# Shaping a minibinder for a DUF1320 protein

An arginine juts from one of the target's helices, placing a positive charge beside a stretch of leucines and aromatic rings. The target is a DUF1320 domain-containing protein from Candidatus Lambdaproteobacteria, and its partner is a 63-residue helical minibinder.

Target sequence: MCCLRQGSLVAYSTLDDLKRRLSEGELVQLTDDHNTGLIDQGLVDSVISEVDRLIDSYLMNQVAVPLSTVPPLIQGLSADLALFRLFLRRGGAVRDEVKELYRQGLQTLVDLARGVKSLAEPGQKAAPRAVRVAAPDAQFNASLLDRY

Starting binder: NSSERNRRTAMAMLKFLDELLAVEFDLSPEEAAREIRRLEKKASKMSYDEALERVERLLEALS

Predicted starting complex, target first:
């Protein structure tokens, strides 16, 4: 059992990433359980850590986790998922755009886990899992050469 | 211990999905707690690939 932490755990996103998605006042509302008037940095860090471990669970069969170098895609996913969890922990309604980003984020993680999407290069596509003739020649033939 | 690690990751994957579903279907705290308990029973018997397939299907149904 040599799963011991060696002190170099990189967070996949930061409070600054969250500030690009929400105003500071909104982040105070979502995190300030003790009414200090400030964003609770410790709570934000804890939520990001939970999200990063979720991301690891989807990546673990494709790449070494935890990541030592964080691709921009993963940085964005971490921030998007953390944002949803901040709304969720507070209670009340979660904004539709935040829910949609969370759903899309989970879908992206599924695609990464299946190898459909790759972290190696932006835009690089994993090997396709399905093949099919995509040409519509049946319609062409039916309308021009025969009735089918 | 990759087998135990796989079970823990399956639980995490399903828990996060279940939290999304609770929000999407506006479940009460009592309903959400019941779903989480049901998930815990299923996850203890689920492989990583089964959990991933379940996440994939439920996300597809929500789209």
């Amino acid at each position: 059992m040599c799963c011991l932490r060696q002190g170099s755990l990189v967070a996949y996103s930061t409070l600054d990433d969250l500030k690009r998605r929400l105003s500071e006042g909104e982040l105070v509302q979502l995190t300030d359980d003790h009414n200090t008037g400030l964003i609770d940095q410790g709570l934000v860090d804890s939520v990001i850590s939970e999200v990063d471990r979720l991301i690891d669970s989807y990546l673990m069969n494709q790449v070494a986790v935890p990541l030592s170098t964080v691709p921009p895609l993963i940085q964005g996913l971490s921030a998007d998922l953390a944002l949803f969890r901040l709304f969720l922990r507070r209670g009340g309604a979660v904004r539709d755009e935040v829910k949609e980003l969370y759903r899309q984020g989970l879908q992206t993680l599924v695609d990464l886990a299946r190898g459909v999407k790759s972290l190696a290069e932006p835009g690089q596509k994993a090997a396709p899992r399905a093949v099919r003739v995509a040409a519509p020649d049946a319609q062409f033939n039916a309308s021009l050469l025969d009735r089918y | 211990n990759s087998s135990e690690r796989n079970r823990r990751t399956a639980m995490a994957m399903l828990k996060f999905l279940d939290e999304l579903l609770a929000v999407e279907f506006d479940l009460s705290p009592e309903e959400a707690a019941r779903e989480i308990r049901r998930l815990e029973k299923k996850a203890s018997k689920m492989s990583y690939d089964e959990a991933l397939e379940r996440v994939e299907r439920l996300l597809e149904a929500l789209s």

That arginine is Arg85, which faces the binder's first helix. All structures and outcomes here are computational predictions, not measurements, with each effect on binding judged from how a model rates the interface. Each design alters the current lead, initially the starting binder, and all replacements are in the binder.

## Design 1: N1D, L20S, V23Y, L59K

Problem: Binder Leu20 packs on target Phe84, Tyr102 and Arg103, Val23 on Phe84, Val94 and Lys99, and Leu59 on Leu106 and Gln107. Asn1 has no steady contact. What follows these replacements?

Solution: The design ranks far lower, and the model cannot place it confidently. Disturbing several hydrophobic contacts at once may be responsible.

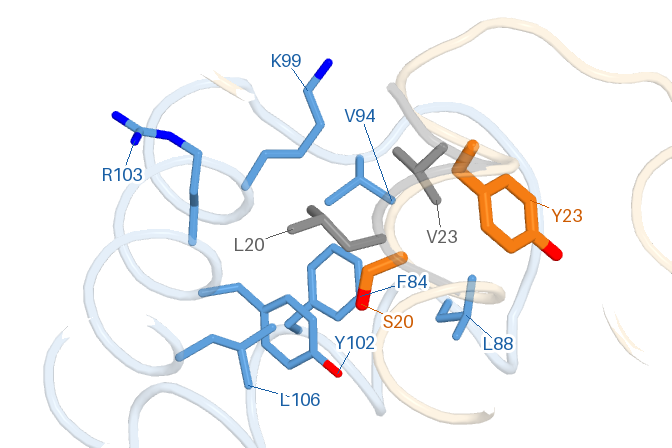
V23Y and L20S, overlaid on the earlier pose near target Phe84 and Tyr102, with old side chains gray, new ones orange and target residues blue. Here and below, any dashes link polar atoms that lie close in one sampled model; the text counts only contacts that most of the models share.

## Design 2: F16H

Problem: Binder Phe16 lies against target Leu54, Arg85 and Tyr102. How does a smaller, more polar ring fare?

Solution: It is less likely to bind, by the model. His16 keeps Leu54, Arg85 and a backbone hydrogen bond to Tyr102, but stops packing on that tyrosine. Neighboring Leu20 and Val23 also lose contacts, suggesting a looser hydrophobic patch.

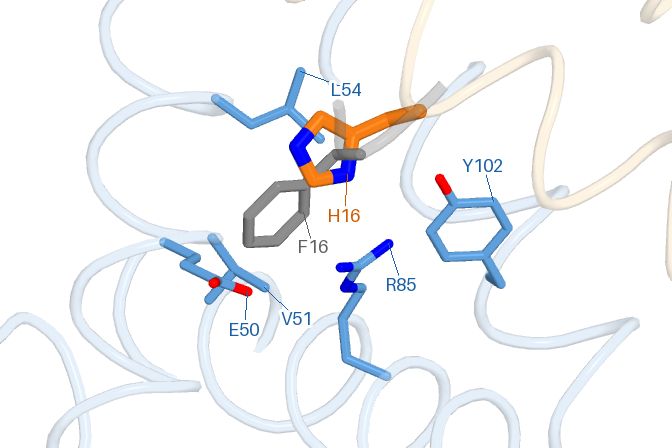
F16H among target Leu54, Arg85 and Tyr102.

## Design 3: F16D

Problem: What if binder Phe16, which touches target Arg85, becomes an acid?

Solution: The design ranks lower. Asp16 forms a salt bridge with Arg85 and hydrogen-bonds to Tyr102, but the pose shifts and Leu20 and Val23 again lose contacts. Charge pairing apparently cannot repay the lost packing.

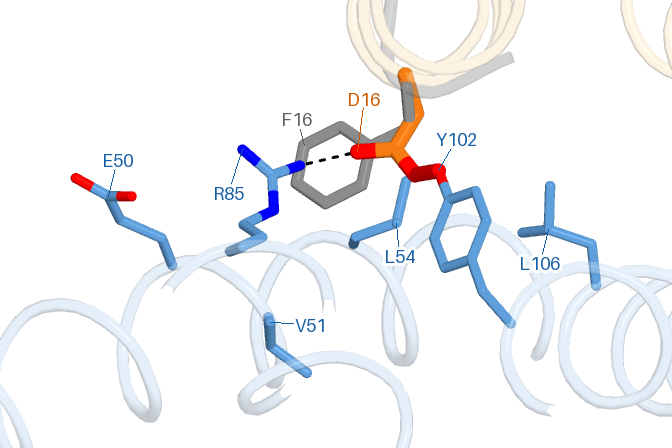
F16D beside target Arg85 and Tyr102.

## Design 4: E56Q

Problem: Binder Glu56 rests on target Val110 and forms a salt bridge with Arg114. Does its charge matter?

Solution: The ranking hardly moves, and the lead stays. Gln56 keeps Val110 and hydrogen-bonds to target Gln107 and Arg114, which plausibly substitutes for the bridge.

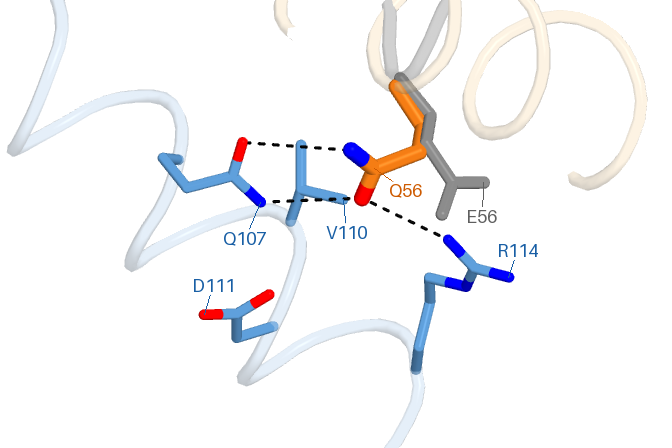
E56Q near target Gln107, Val110 and Arg114, with the old binder overlaid on the new pose.

## Design 5: K15N, L52V, E53L, S63P

Problem: Binder Lys15 sits near the like charge of target Arg85, and Leu52 packs on Tyr58, Val110, Ala113 and Arg114. Glu53 grazes Arg114, and Ser63 grazes Arg103. How do the replacements add up?

Solution: Binding becomes less likely, by the model. Asn15 removes the like charge and Pro63 makes a backbone hydrogen bond to Arg103, but Leu53 touches nothing steadily and Val52 loses Tyr58 and Val110. The shorter valine is a plausible cause, though it is not tested alone.

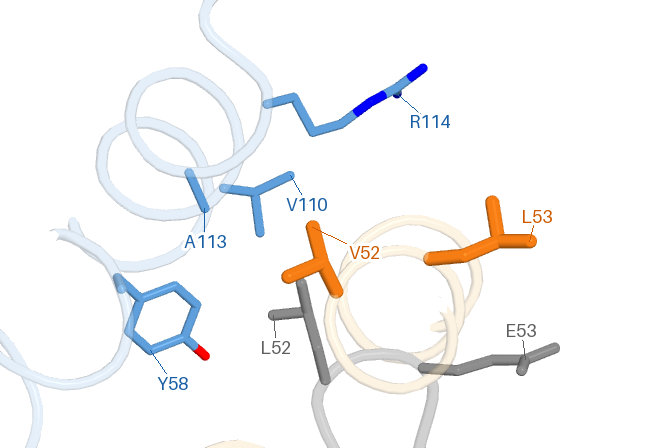
L52V and E53L facing target Tyr58, Val110 and Arg114.

## Design 6: R5H, F16L, L20H, E56R

Problem: Binder Arg5 lies on target Met60, Phe16 and Leu20 share Tyr102, and Glu56 pairs with Arg114. What happens when all are replaced?

Solution: This combination ranks lower. His5 keeps Met60, while Leu16 gives up Arg85 and adds Tyr58 and Leu106. His20 loses Phe84, and Arg56 brings positive charge beside Arg114; either could contribute.

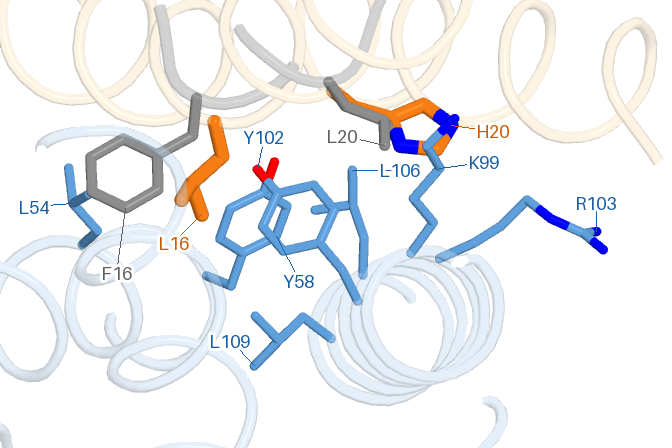
F16L and L20H near target Leu54, Tyr102 and Arg103.

## Design 7: A12I, F16H, L20F, Y48H

Problem: Binder Ala12 just brushes target Leu54, Phe16 touches Leu54, Arg85 and Tyr102, and Leu20 touches Phe84, Tyr102 and Arg103. Tyr48 packs on Met60 and hydrogen-bonds to the backbone of Ser57 and Tyr58. How does this set fare?

Solution: It is far more likely to bind, by the model, and becomes the current lead with all four replacements. Ile12 packs on Leu54 and Ser57, His16 on Glu50, Leu54 and Arg85, and Phe20 adds Lys99 to the leucine's contacts. His48 keeps Ser57 and Met60 and hydrogen-bonds to Asn61.

Since F16H alone ranked lower, its larger neighbors may supply packing that histidine lacks, though no single replacement can be credited.

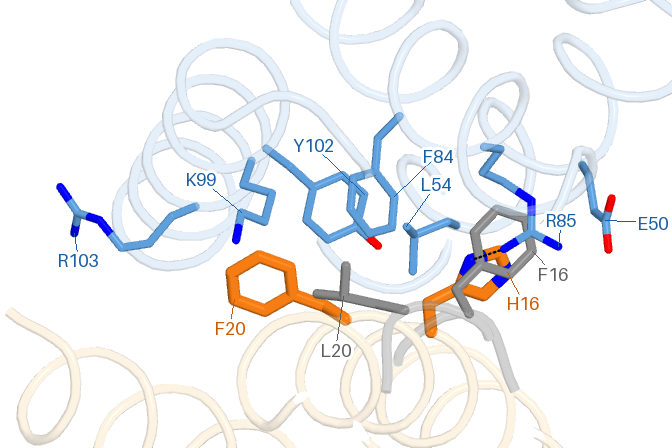
F16H and L20F among target Glu50, Phe84, Arg85 and Tyr102.

## Design 8: N6I, M13Q, L52F, R54K

Problem: Binder Asn6 grazes target Met60, Met13 packs on Ser57 and Tyr58, and Leu52 lies between Tyr58 and Val110. Binder Arg54 contacts Tyr148 and the backbone of Arg147. What do these replacements do?

Solution: The design ranks far lower and has no reliable pose. Added polarity at 13 and bulk at 52 might both disturb the packing around Tyr58.

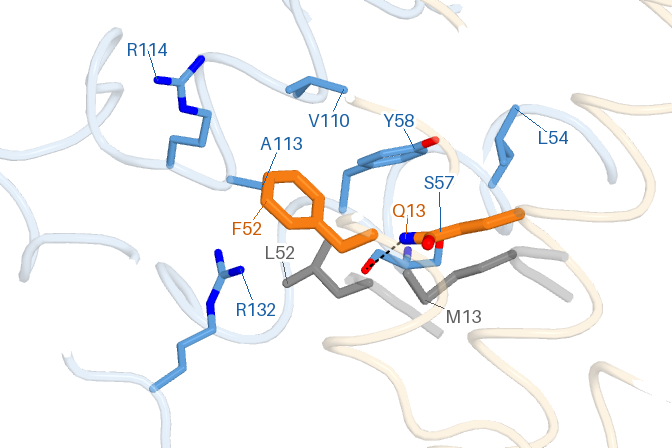
L52F and M13Q around target Ser57, Tyr58 and Val110.

## Design 9: R5M, F25Y, L52M, R54N

Problem: Binder Phe25 packs on target Phe140, Leu144 and Leu145, and Arg54 reaches Arg147 and Tyr148, all near the target's C-terminus. Arg5 touches Met60, and Leu52 sits by Tyr58 and Val110. What is the combined effect?

Solution: By the model, binding is less likely. Both methionines keep their predecessors' contacts, but Tyr25 and Asn54 hold nothing steadily and the pose shifts. A lost grip on the C-terminal segment may explain it.

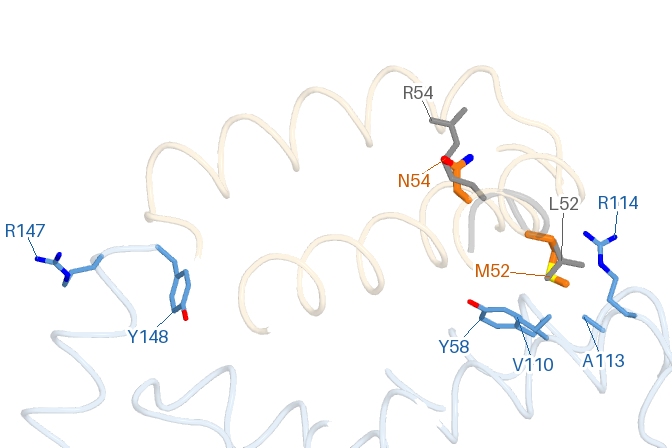
L52M and R54N with target Tyr58, Val110, Arg147 and Tyr148.

## Design 10: L62V

Problem: Binder Leu62 lightly touches target Phe140. What does shortening it do?

Solution: The design ranks about level, leaving the lead unchanged. Val62 only brushes Arg103. Elsewhere, binder Val55 gains target Val110 while contacts with Tyr148 disappear, changes that may offset each other.

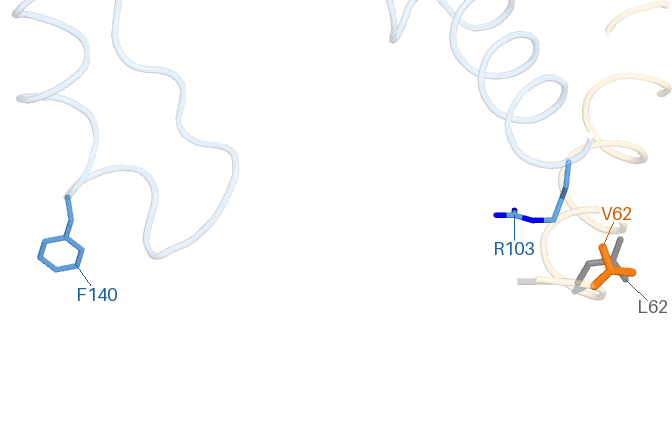
L62V near target Arg103 and Phe140.

## Design 11: L39A

Problem: Leu39, in the binder's second helix, skims target Tyr148. How does alanine compare?

Solution: It ranks higher, and L39A joins the current lead. Ala39 has no steady target contact, although binder Val55 now packs on Val110. The contacts do not clearly explain the gain.

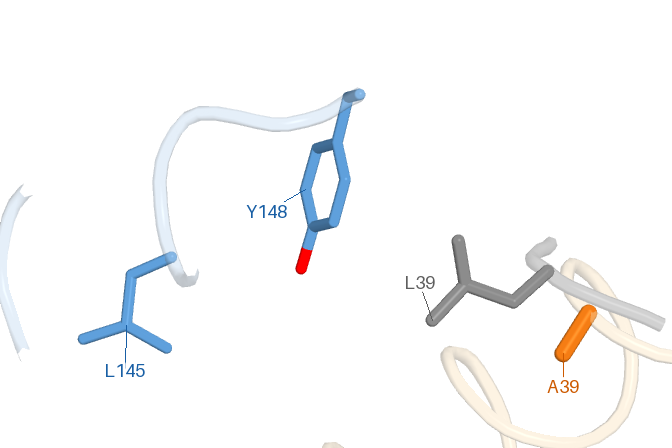
L39A near target Leu145 and Tyr148.

## Design 12: E53D

Problem: Binder Glu53 just reaches target Arg114. What changes with a shorter acid?

Solution: Predicted binding is about the same, so the lead stands. Asp53 forms a salt bridge with Arg114, which may add little because binder Glu56 already pairs with it.

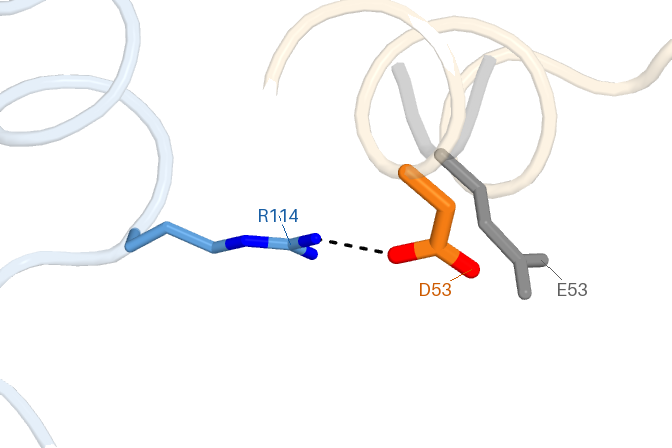
E53D beside target Arg114.

## Design 13: L52Y

Problem: Binder Leu52 sits among target Tyr58, Val110, Ala113 and Arg114. How does an aromatic ring do here?

Solution: The tyrosine design is less likely to bind, by the model. Tyr52 loses Val110 while keeping the other contacts, suggesting that leucine's shape fits this hollow better.

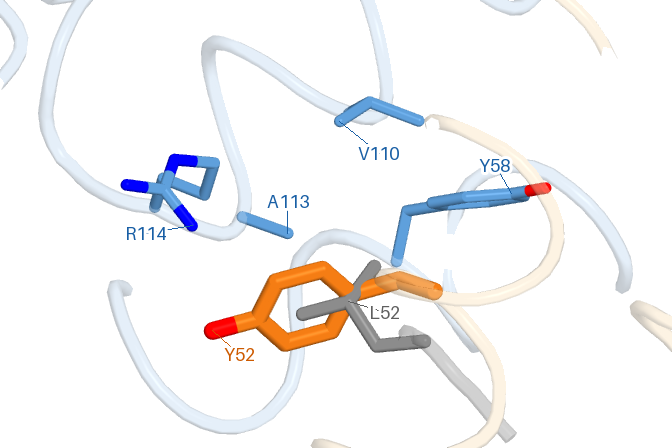
L52Y among target Tyr58, Val110, Ala113 and Arg114.

## Design 14: E56Q

Problem: Binder Glu56 still touches target Val110 and pairs with Arg114. How does glutamine fare in the current lead?

Solution: The ranking is essentially unchanged, and Glu56 stays. Gln56 again keeps Val110 and hydrogen-bonds to Gln107 and Arg114, so a neutral polar partner seems sufficient.

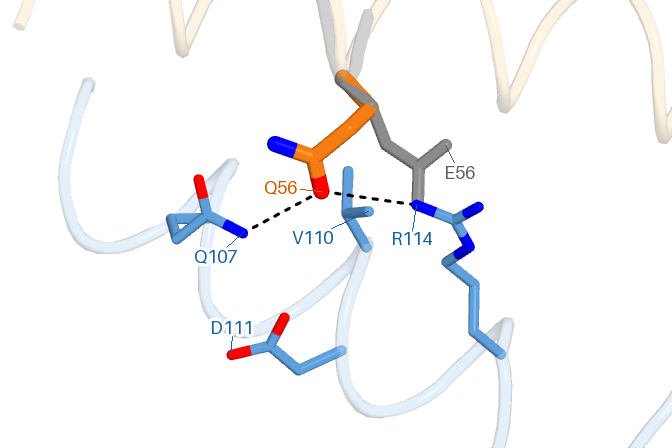
E56Q with target Gln107, Val110 and Arg114.

## Design 15: E24M, H48F, L62A, S63Q

Problem: Binder His48 hydrogen-bonds to the backbone of target Ser57, and Leu62 now packs on Phe140. Glu24 brushes Lys99, and Ser63 brushes Arg103 and Pro136. Where do these replacements leave the design?

Solution: It ranks far lower. Met24 packs on Lys99, but Phe48 and Gln63 make only glancing contacts and Ala62 loses Phe140. Phenylalanine's side chain cannot hydrogen-bond to Ser57, which may be part of the cost.

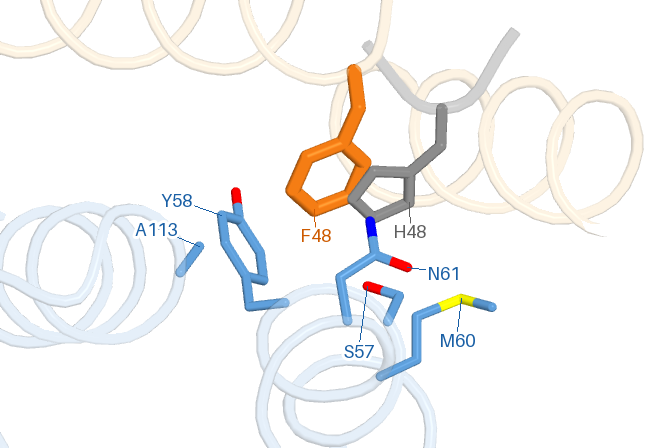
H48F near target Ser57, Tyr58 and Asn61.

## Design 16: H16L

Problem: Binder His16 packs on target Glu50, Leu54 and Arg85, and hydrogen-bonds to that arginine. What does leucine do in its place?

Solution: The model finds binding far less likely. Leu16 packs only on Tyr102, and binder His48 loses its bond to Ser57. In this lead, a polar ring seems better suited to a spot between charged target residues.

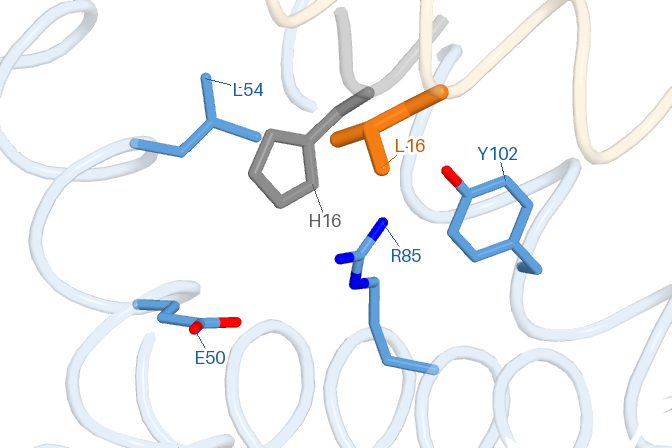
H16L among target Glu50, Leu54, Arg85 and Tyr102.

## Design 17: H16D, F25K, E35R, K42A

Problem: Binder His16 engages target Glu50, Leu54 and Arg85, while Phe25 packs on Phe140, Asn141, Leu144 and Leu145. Lys42 grazes Tyr148, and Glu35 has no steady contact. How does the new charge pattern fare?

Solution: The design ranks far lower. Asp16 pairs with Arg85 and hydrogen-bonds to Tyr102, but Lys25, Arg35 and Ala42 touch nothing steadily and the pose shifts. Losing the rings at 16 and 25 probably contributes.

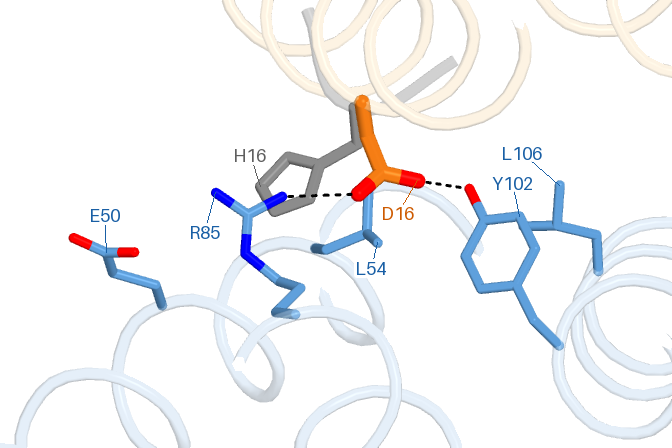
H16D near target Leu54, Arg85 and Tyr102.

## Design 18: L62E

Problem: Binder Leu62 rests on target Phe140, with Arg103 nearby. What happens with an acid here?

Solution: It ranks lower. Glu62 only skims Arg103, forming no salt bridge, and the pose shifts. Valine was tolerated without touching Phe140, so the added charge may matter more than the lost contact.

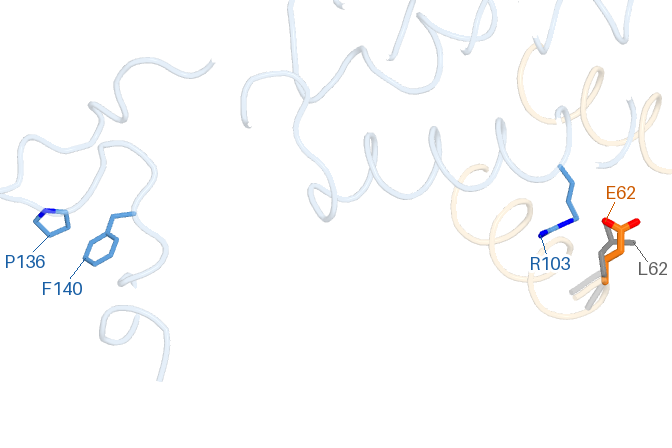
L62E near target Arg103, Pro136 and Phe140.

## The final design

Design 11 is the best overall, carrying A12I, F16H, L20F, L39A and Y48H. It ranks far higher than the starting binder, with a confidently predicted interface.

Final binder: NSSERNRRTAMIMLKHLDEFLAVEFDLSPEEAAREIRRAEKKASKMSHDEALERVERLLEALS

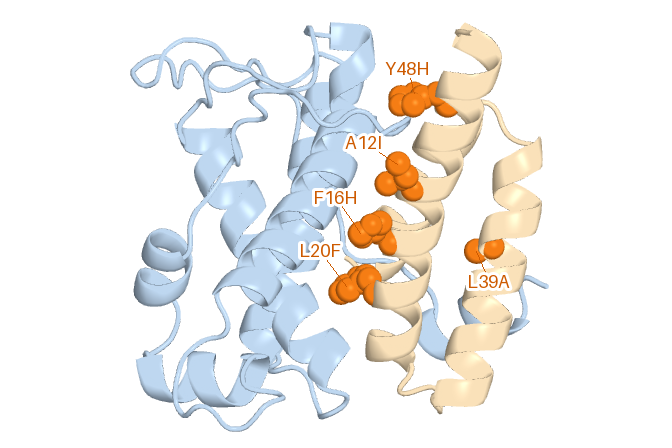
The final complex, with the target pale blue, the binder pale orange and side chains that differ from the start as orange spheres.

## What this target wants

On the binder's first helix, the predictions favor hydrophobic side chains along the target's helical face: Ile12 on Leu54 and Ser57, Met13 on Tyr58, Phe20 on Phe84 and Tyr102, and Val23 on Val94. Binder Glu19 pairs with target Arg85, and Phe25 covers the C-terminal patch of Phe140, Leu144 and Leu145. Position 16 depends on context: phenylalanine beats histidine in the starting binder, while histidine far outranks leucine once Ile12, Phe20 and His48 are present.

On the third helix, they favor a hydrogen-bond donor at 48 for the backbone of target Ser57, leucine at 52 between Tyr58 and Val110, and aliphatic side chains at 55, 58, 59 and 62. Position 56 accepts glutamate or glutamine beside target Arg114, and alanine outranks leucine at 39 on the second helix. Support for 12, 20, 25 and 48 comes only from grouped replacements.

The predictions argue against tyrosine at 52, glutamate at 62, and aspartate at 16, where a salt bridge does not appear to make up for lost packing.